Shaping a minibinder for a NUDIX domain protein

The starting design is a helical minibinder of 73 residues, set against a NUDIX domain-containing protein from the Terrabacteria group. All structures and binding effects here come from calculation rather than experiment.

Target: MSTRGAVVLMDGDRVCLIERKRQGMTYYLFPGGGVEEGETPEQAAVREAYEELGVEVELGRLVADLTYRDERQCYFLARIVGGEFGTGTGEEMSSTLDSPNGTYTPVWLPLAEALRRDTRPIELCELLQAQGPEPEETLVLTWE

Starting binder: IDGMTAEEVVEALLAGEFDLTAEAVEEIIRYIEGLDDDDAEMVVSVTLNVLVERGDDEKAYEHIKKERRGLPR

Folding the sequences together gives this model.
Amino acid sequence: MSTRGAVVLMDGDRVCLIERKRQGMTYYLFPGGGVEEGETPEQAAVREAYEELGVEVELGRLVADLTYRDERQCYFLARIVGGEFGTGTGEEMSSTLDSPNGTYTPVWLPLAEALRRDTRPIELCELLQAQGPEPEETLVLTWE
Amino acid sequence: IDGMTAEEVVEALLAGEFDLTAEAVEEIIRYIEGLDDDDAEMVVSVTLNVLVERGDDEKAYEHIKKERRGLPR
Repeated sequence: MSTRGAVVLMDGDRVCLIERKRQGMTYYLFPGGGVEEGETPEQAAVREAYEELGVEVELGRLVADLTYRDERQCYFLARIVGGEFGTGTGEEMSSTLDSPNGTYTPVWLPLAEALRRDTRPIELCELLQAQGPEPEETLVLTWE
Repeated sequence: IDGMTAEEVVEALLAGEFDLTAEAVEEIIRYIEGLDDDDAEMVVSVTLNVLVERGDDEKAYEHIKKERRGLPR
């Protein structure tokens, strides 16, 4: 079972996402990535925030715990406590549209816009809309 | 759109070759039922993006919005 750790960063009604462009698609992900050997989902979320965004984060509670087949995805509330947004240096941040995996661009979107677009997982955006930037429940979903 | 590959449909969508009315989107929804998951994801995602960018047909948008799929990857 692979595991992914990701962060939910909110600034008022805006959410921090990674804009993905590949194969003609444009879609949006929460910043994050795969948990490495010897690492917890929390550590992966913090590491990926630095790699993708250039920021240091302090994690709050787990707000989504999702499973698709053999992949688990953990999403944590987060706040920026250091670094400089947009200075991420992860390998994928130097990708171009010609790369096999397309491009990765950090953005701040109004939550209302994220809800209209191909943002994944959309259920987490719906929770944030319903309960505000600090939801009191954890979204738990499993797909086969 | 029958007989087209998913890639050809995506290229046509991006080029603005479809008038994305509610009826056209219903045809796309039927078309994706015959595709594998990756191709269906691609066609749905591109159709949604084109409708969001053009903004002309709320009924078409509401139809394709229900077909959103794909997990973070």

The binder's third helix lays E41, M42, S45 and V46 against target M25. S45 also hydrogen-bonds to target D118, with L48 resting alongside, while E41 and E53 form salt bridges with target R120 and R117. From the fourth helix, Y61 and R68 hydrogen-bond to the backbone of target L115 to R117. The tail, L71 to R73, reaches target Y27, Y68 and W143. Each mutant is compared with the template, the best design so far, and every edit is in the binder.

1. What does S45G+N49E do in the third helix? Predicted affinity decreases sharply, and no reliable binding arrangement emerges. Glycine lacks the hydroxyl that S45 offers target D118, and it weakens helices. Glutamate adds a charge where N49 only grazes target T26 and R117. Either edit could be responsible.

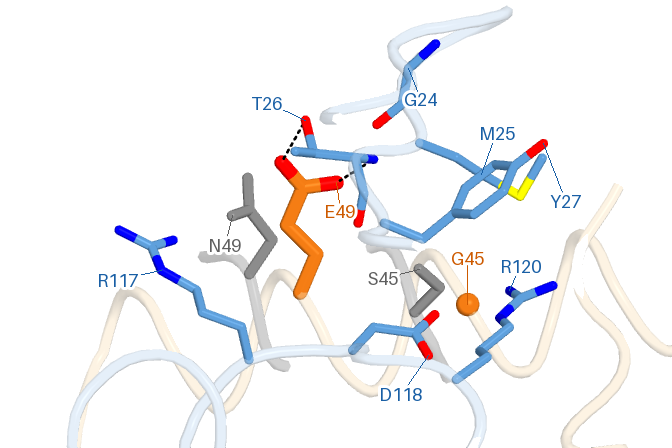
S45G+N49E near target M25, T26, R117 and D118, with old side chains gray, new ones orange and target residues blue. Here and below, any dashes link polar atoms that lie close in one sampled model; a bond that most other predictions lack is treated as absent in the text.

2. How does S45Y+G70Q fare? It is strongly disfavored by the calculation, which cannot settle on a placement. S45 sits between target M25 and D118, where a tyrosine ring may not fit. G70 only brushes target R120, but the paired edits cannot be judged separately here.

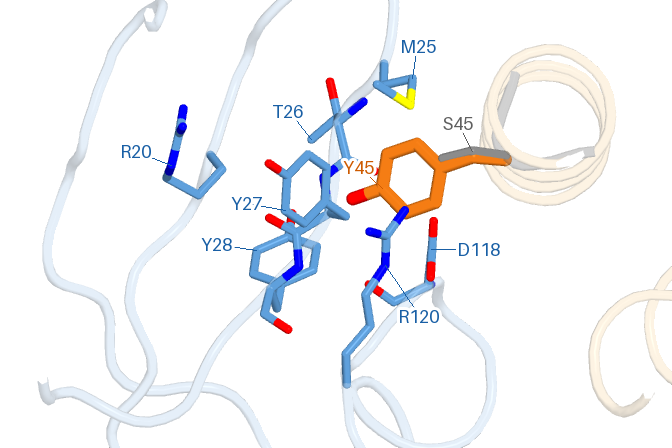
S45Y laid onto the earlier design's pose, near target M25, Y27, D118 and R120.

3. What happens in the tail with L71A? Predicted affinity hardly moves, and the template stays. Leucine lies against target Y68 and W143. Alanine keeps the first contact and adds a backbone hydrogen bond to target R120, while binder P72 takes over at W143. The tail seems able to compensate for a smaller side chain.

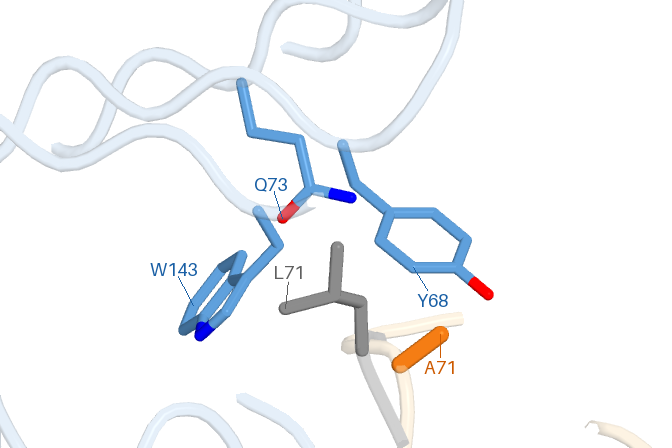
L71A beside target Y68, Q73 and W143.

4. What about L48A+R68H, one edit in each contacting helix? The calculation disfavors it heavily. Alanine gives up leucine's contact with target D118. Histidine, shorter than arginine and mostly uncharged, loses the hydrogen bonds to the backbone of target L115 and R117. The binder shifts, and its E53 salt bridge to target R117 breaks. Both edits remove contacts, so both are suspects.

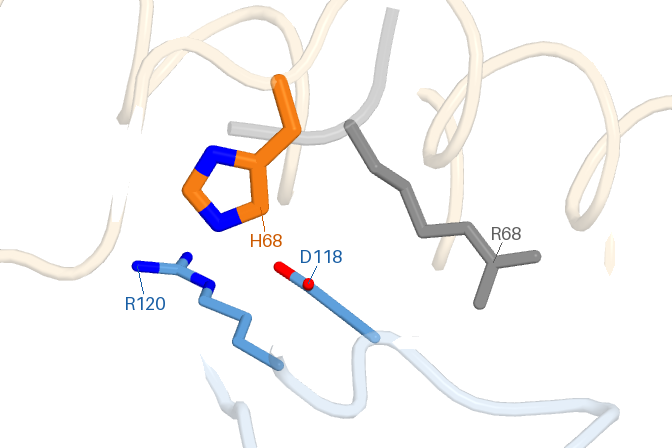
R68H near target D118 and R120, with the old binder laid onto the new pose.

5. And L48S by itself? Predicted affinity decreases. Serine makes no lasting contact where leucine leans on target D118, and binder R68 lets go of target L115 and I122. Though it faces a charged residue, position 48 appears to need nonpolar bulk, perhaps to keep its neighbors seated.

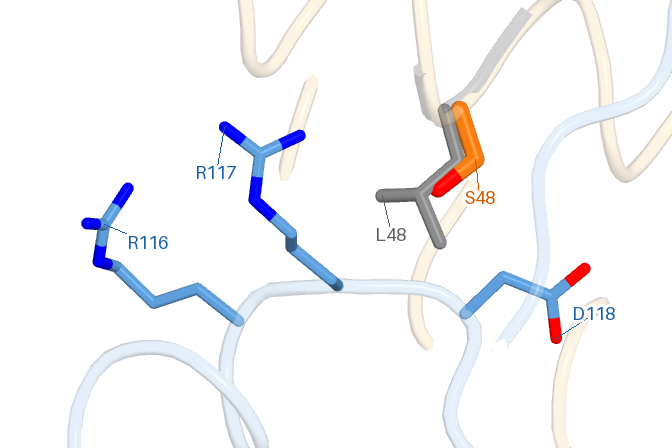
L48S near target R116, R117 and D118.

6. How does the fourth helix take Y61D+R68F? The decrease in predicted affinity is large. Aspartate replaces neither tyrosine's packing against target R116 nor its hydrogen bond to that backbone. Phenylalanine has no side-chain donor to stand in for arginine. Neither new residue holds the target and the binder moves, which suggests that at least one of these anchors matters.

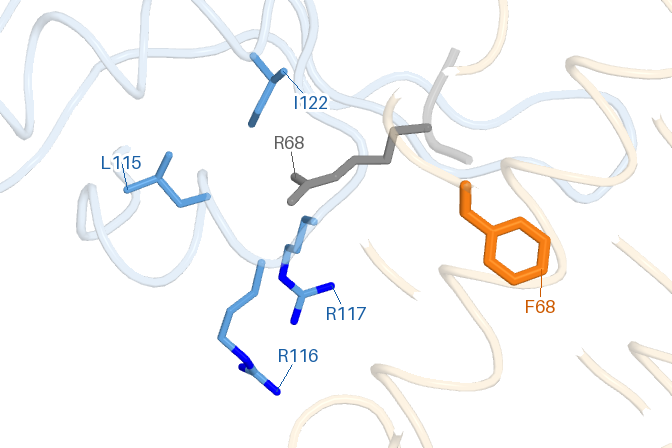
R68F near target L115, R116, R117 and I122.

7. What follows from V46N+E53Q? This mutant is disfavored by the calculation. Asparagine trades valine's nonpolar contact with target M25 for a hydrogen bond to the backbone of target G24. Neutral glutamine loses the salt bridge to target R117, and the binder repositions. The new bonds apparently do not repay these losses.

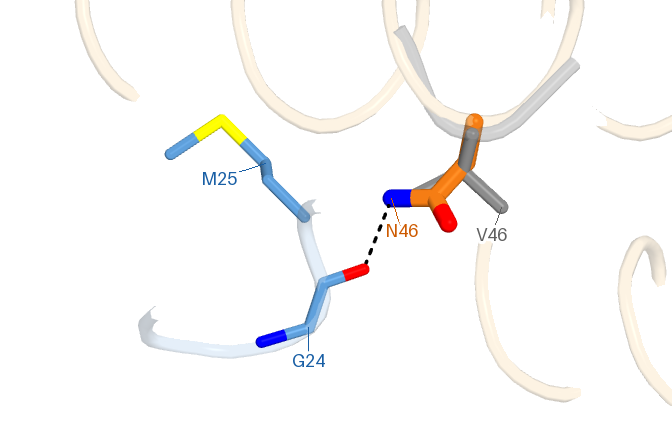
V46N beside target G24 and M25.

8. Where does L71V leave the design? It is about level with the template in the calculation and is not kept. Valine still touches target Y68 but not W143. Elsewhere, binder N49 gains a hydrogen bond to target R117 as E53 loses its salt bridge there. As with alanine, leucine's full length seems dispensable.

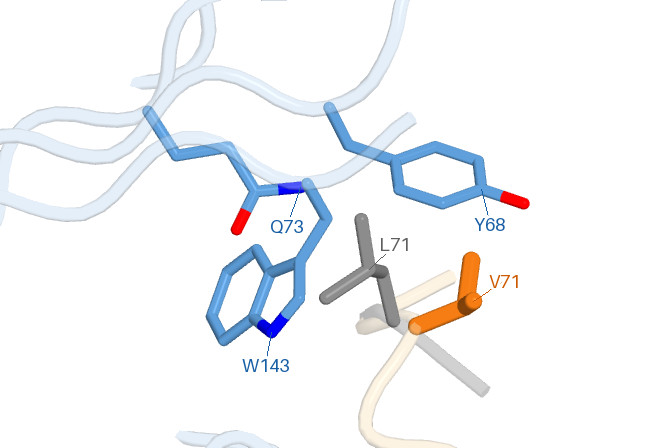
L71V beside target Y68, Q73 and W143.

9. What comes of E7D+M42R? Predicted affinity increases, and this mutant becomes the template. Position 7, in the first helix, has no persistent target contact before or after. Arginine at 42 keeps methionine's contact with target M25 and also reaches Q23, as suits a long chain with a polar tip. That is a plausible source of the gain, though E7D may contribute.

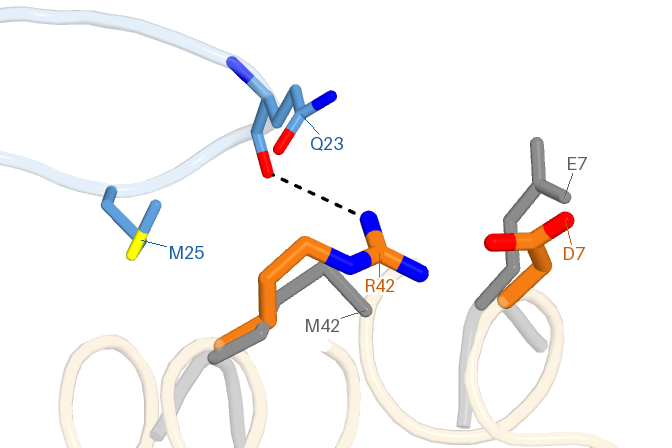
E7D+M42R, with target Q23 and M25.

10. What is the effect of Y61F+R73S? The calculation sees little difference, so the template is unchanged. Phenylalanine loses the hydrogen bond to target R116 but still packs against it. Serine removes a positive charge near target R22 and makes only glancing contacts. Either the ring suffices at 61, or a small loss offsets a small gain.

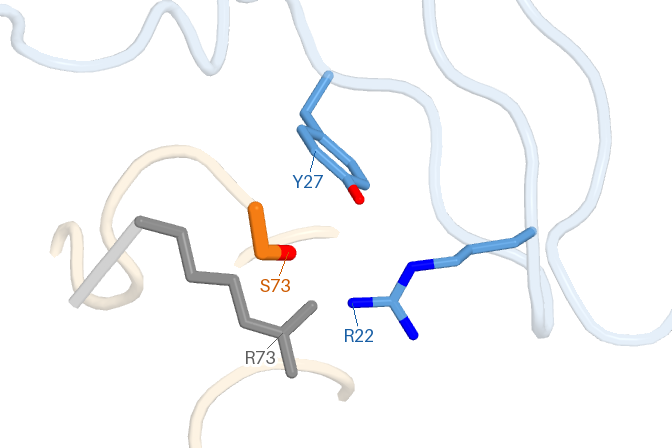
R73S near target R22 and Y27, with the old binder laid onto the new pose.

11. How is S45W+R73L received? Predicted affinity decreases steeply, and no dependable complex forms. Leucine removes the same charge near target R22 that serine did without evident harm. Suspicion therefore falls more on tryptophan, which puts a very large ring between target M25 and D118 in place of a hydroxyl.

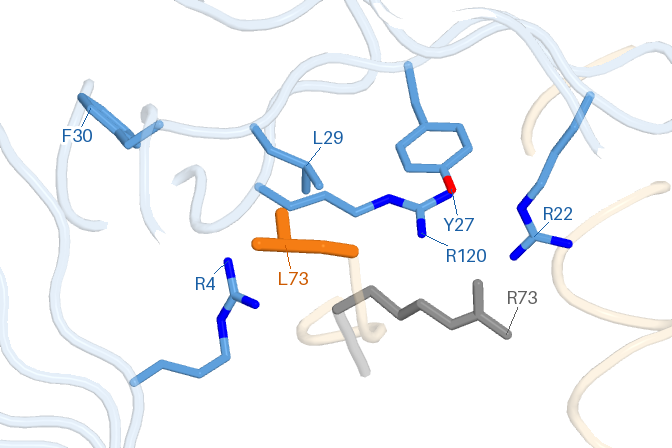
R73L laid onto the earlier design's pose, near target R4, R22, Y27 and L29.

12. What does I1M do at the start of the chain? It is favored by the calculation and is carried into the template. Neither isoleucine nor methionine stays in touch with the target, and binder P72 loses its contact with target Y68. The contacts do not explain this gain.

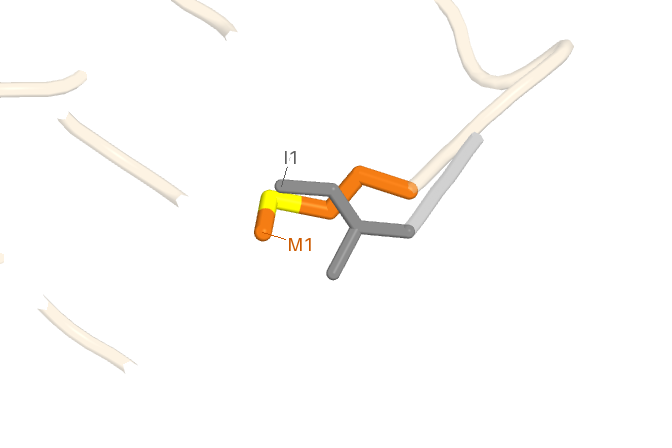
I1M, with no target residue close enough to be drawn.

13. What about R73K at the other end? Predicted affinity is essentially unchanged, and the edit is left behind. Lysine keeps the positive charge, but the close approach to target R22 disappears and its backbone hydrogen-bonds to target Y27. Binder P72 meanwhile loses a backbone bond to target Q73. These exchanges seem to balance.

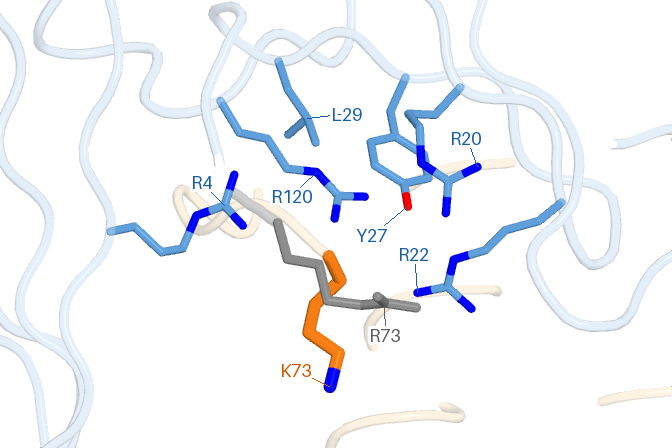
R73K near target R20, R22 and Y27.

14. How does L14K+G70Q compare? The calculation favors it, making it the new template. Where leucine in the first helix merely skims target G24, lysine hydrogen-bonds to its backbone. Glutamine at 70 has no stable target contact. The binder resettles: N49 and K65 bond to the backbone of target T26 and L115, and R68 exchanges its backbone bonds for a salt bridge with target D118. The gain may come from either edit or from this rearrangement. G70Q is evidently acceptable here, which points to S45Y as the likelier problem in mutant 2.

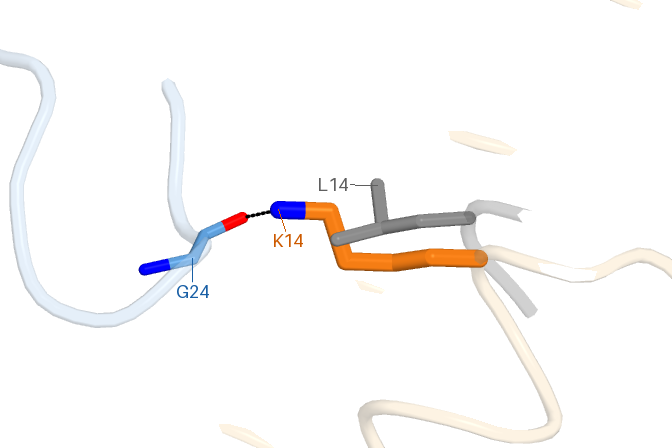
L14K beside target G24.

15. What results from L48D+E58H? Predicted affinity decreases by a wide margin. Aspartate puts a negative charge next to target D118, and histidine gives up the salt bridge between E58 and target R116. Binder R68 also loses its pairing with D118. Repulsion and lost attraction probably add up, and the result agrees with the earlier losses on replacing L48.

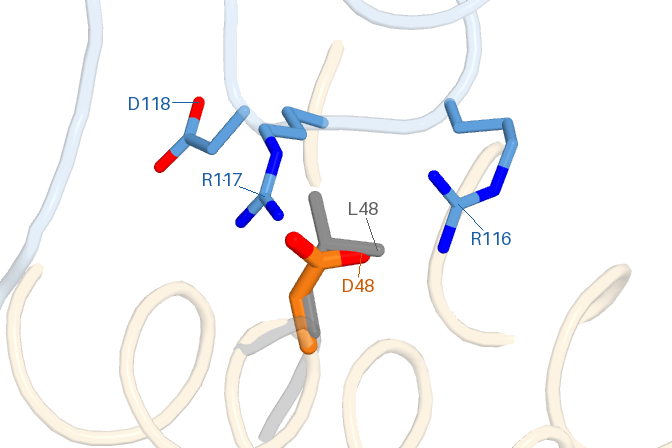
L48D near target R116, R117 and D118.

16. What does S45D do alone? It is strongly disfavored by the calculation, with no trustworthy placement on the target. Serine can donate a hydrogen bond to target D118, whereas aspartate would be expected to repel it. This single edit shows that position 45 is sensitive in its own right. Together with the glycine, tyrosine and tryptophan mutants, it suggests a need for a small, neutral donor.

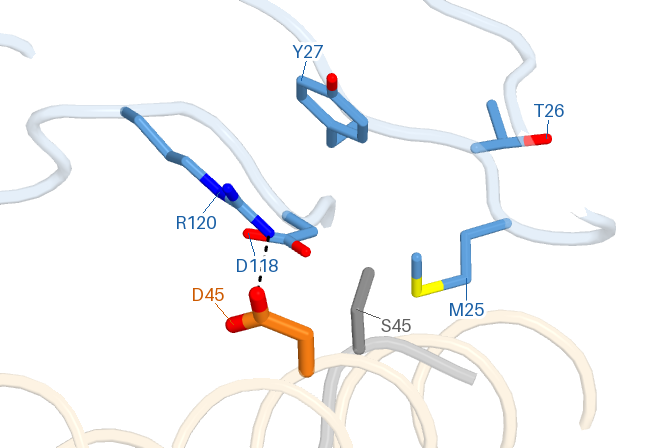
S45D near target M25, D118 and R120.

The best design overall is mutant 14, which carries I1M+E7D+L14K+M42R+G70Q. Its predicted affinity is far above that of the starting design, and its interface is modelled with confidence.

Final binder: MDGMTADEVVEALKAGEFDLTAEAVEEIIRYIEGLDDDDAERVVSVTLNVLVERGDDEKAYEHIKKERRQLPR

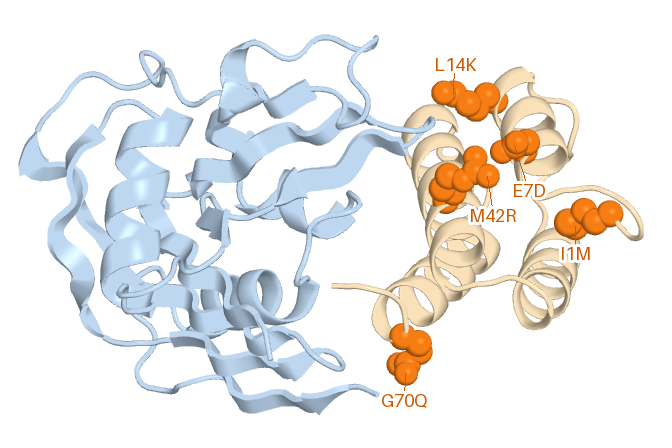
The final complex, with the target pale blue, the binder pale orange and side chains that differ from the start as orange spheres.

What does this target want from a binder? The predictions favor a third helix fitted against target M25 and D118, with serine at binder position 45 and a bulky nonpolar residue such as leucine at 48. On less direct evidence from paired edits, they favor valine at 46, an aromatic ring at 61, arginine at 68, and long basic side chains at 14 and 42 that reach target G24 and Q23.

Around this core, the favored design matches charges. Binder D37, E41, E53 and E58 pair with target arginines, while binder R68 pairs with target D118 and binder R69 with target E123 and E126. Tail positions 71 and 73 tolerate some variation. The predictions argue against acidic residues at 45 or 48, large rings at 45, shrinking L48, and stripping the fourth helix of its contacts with target L115 to D118.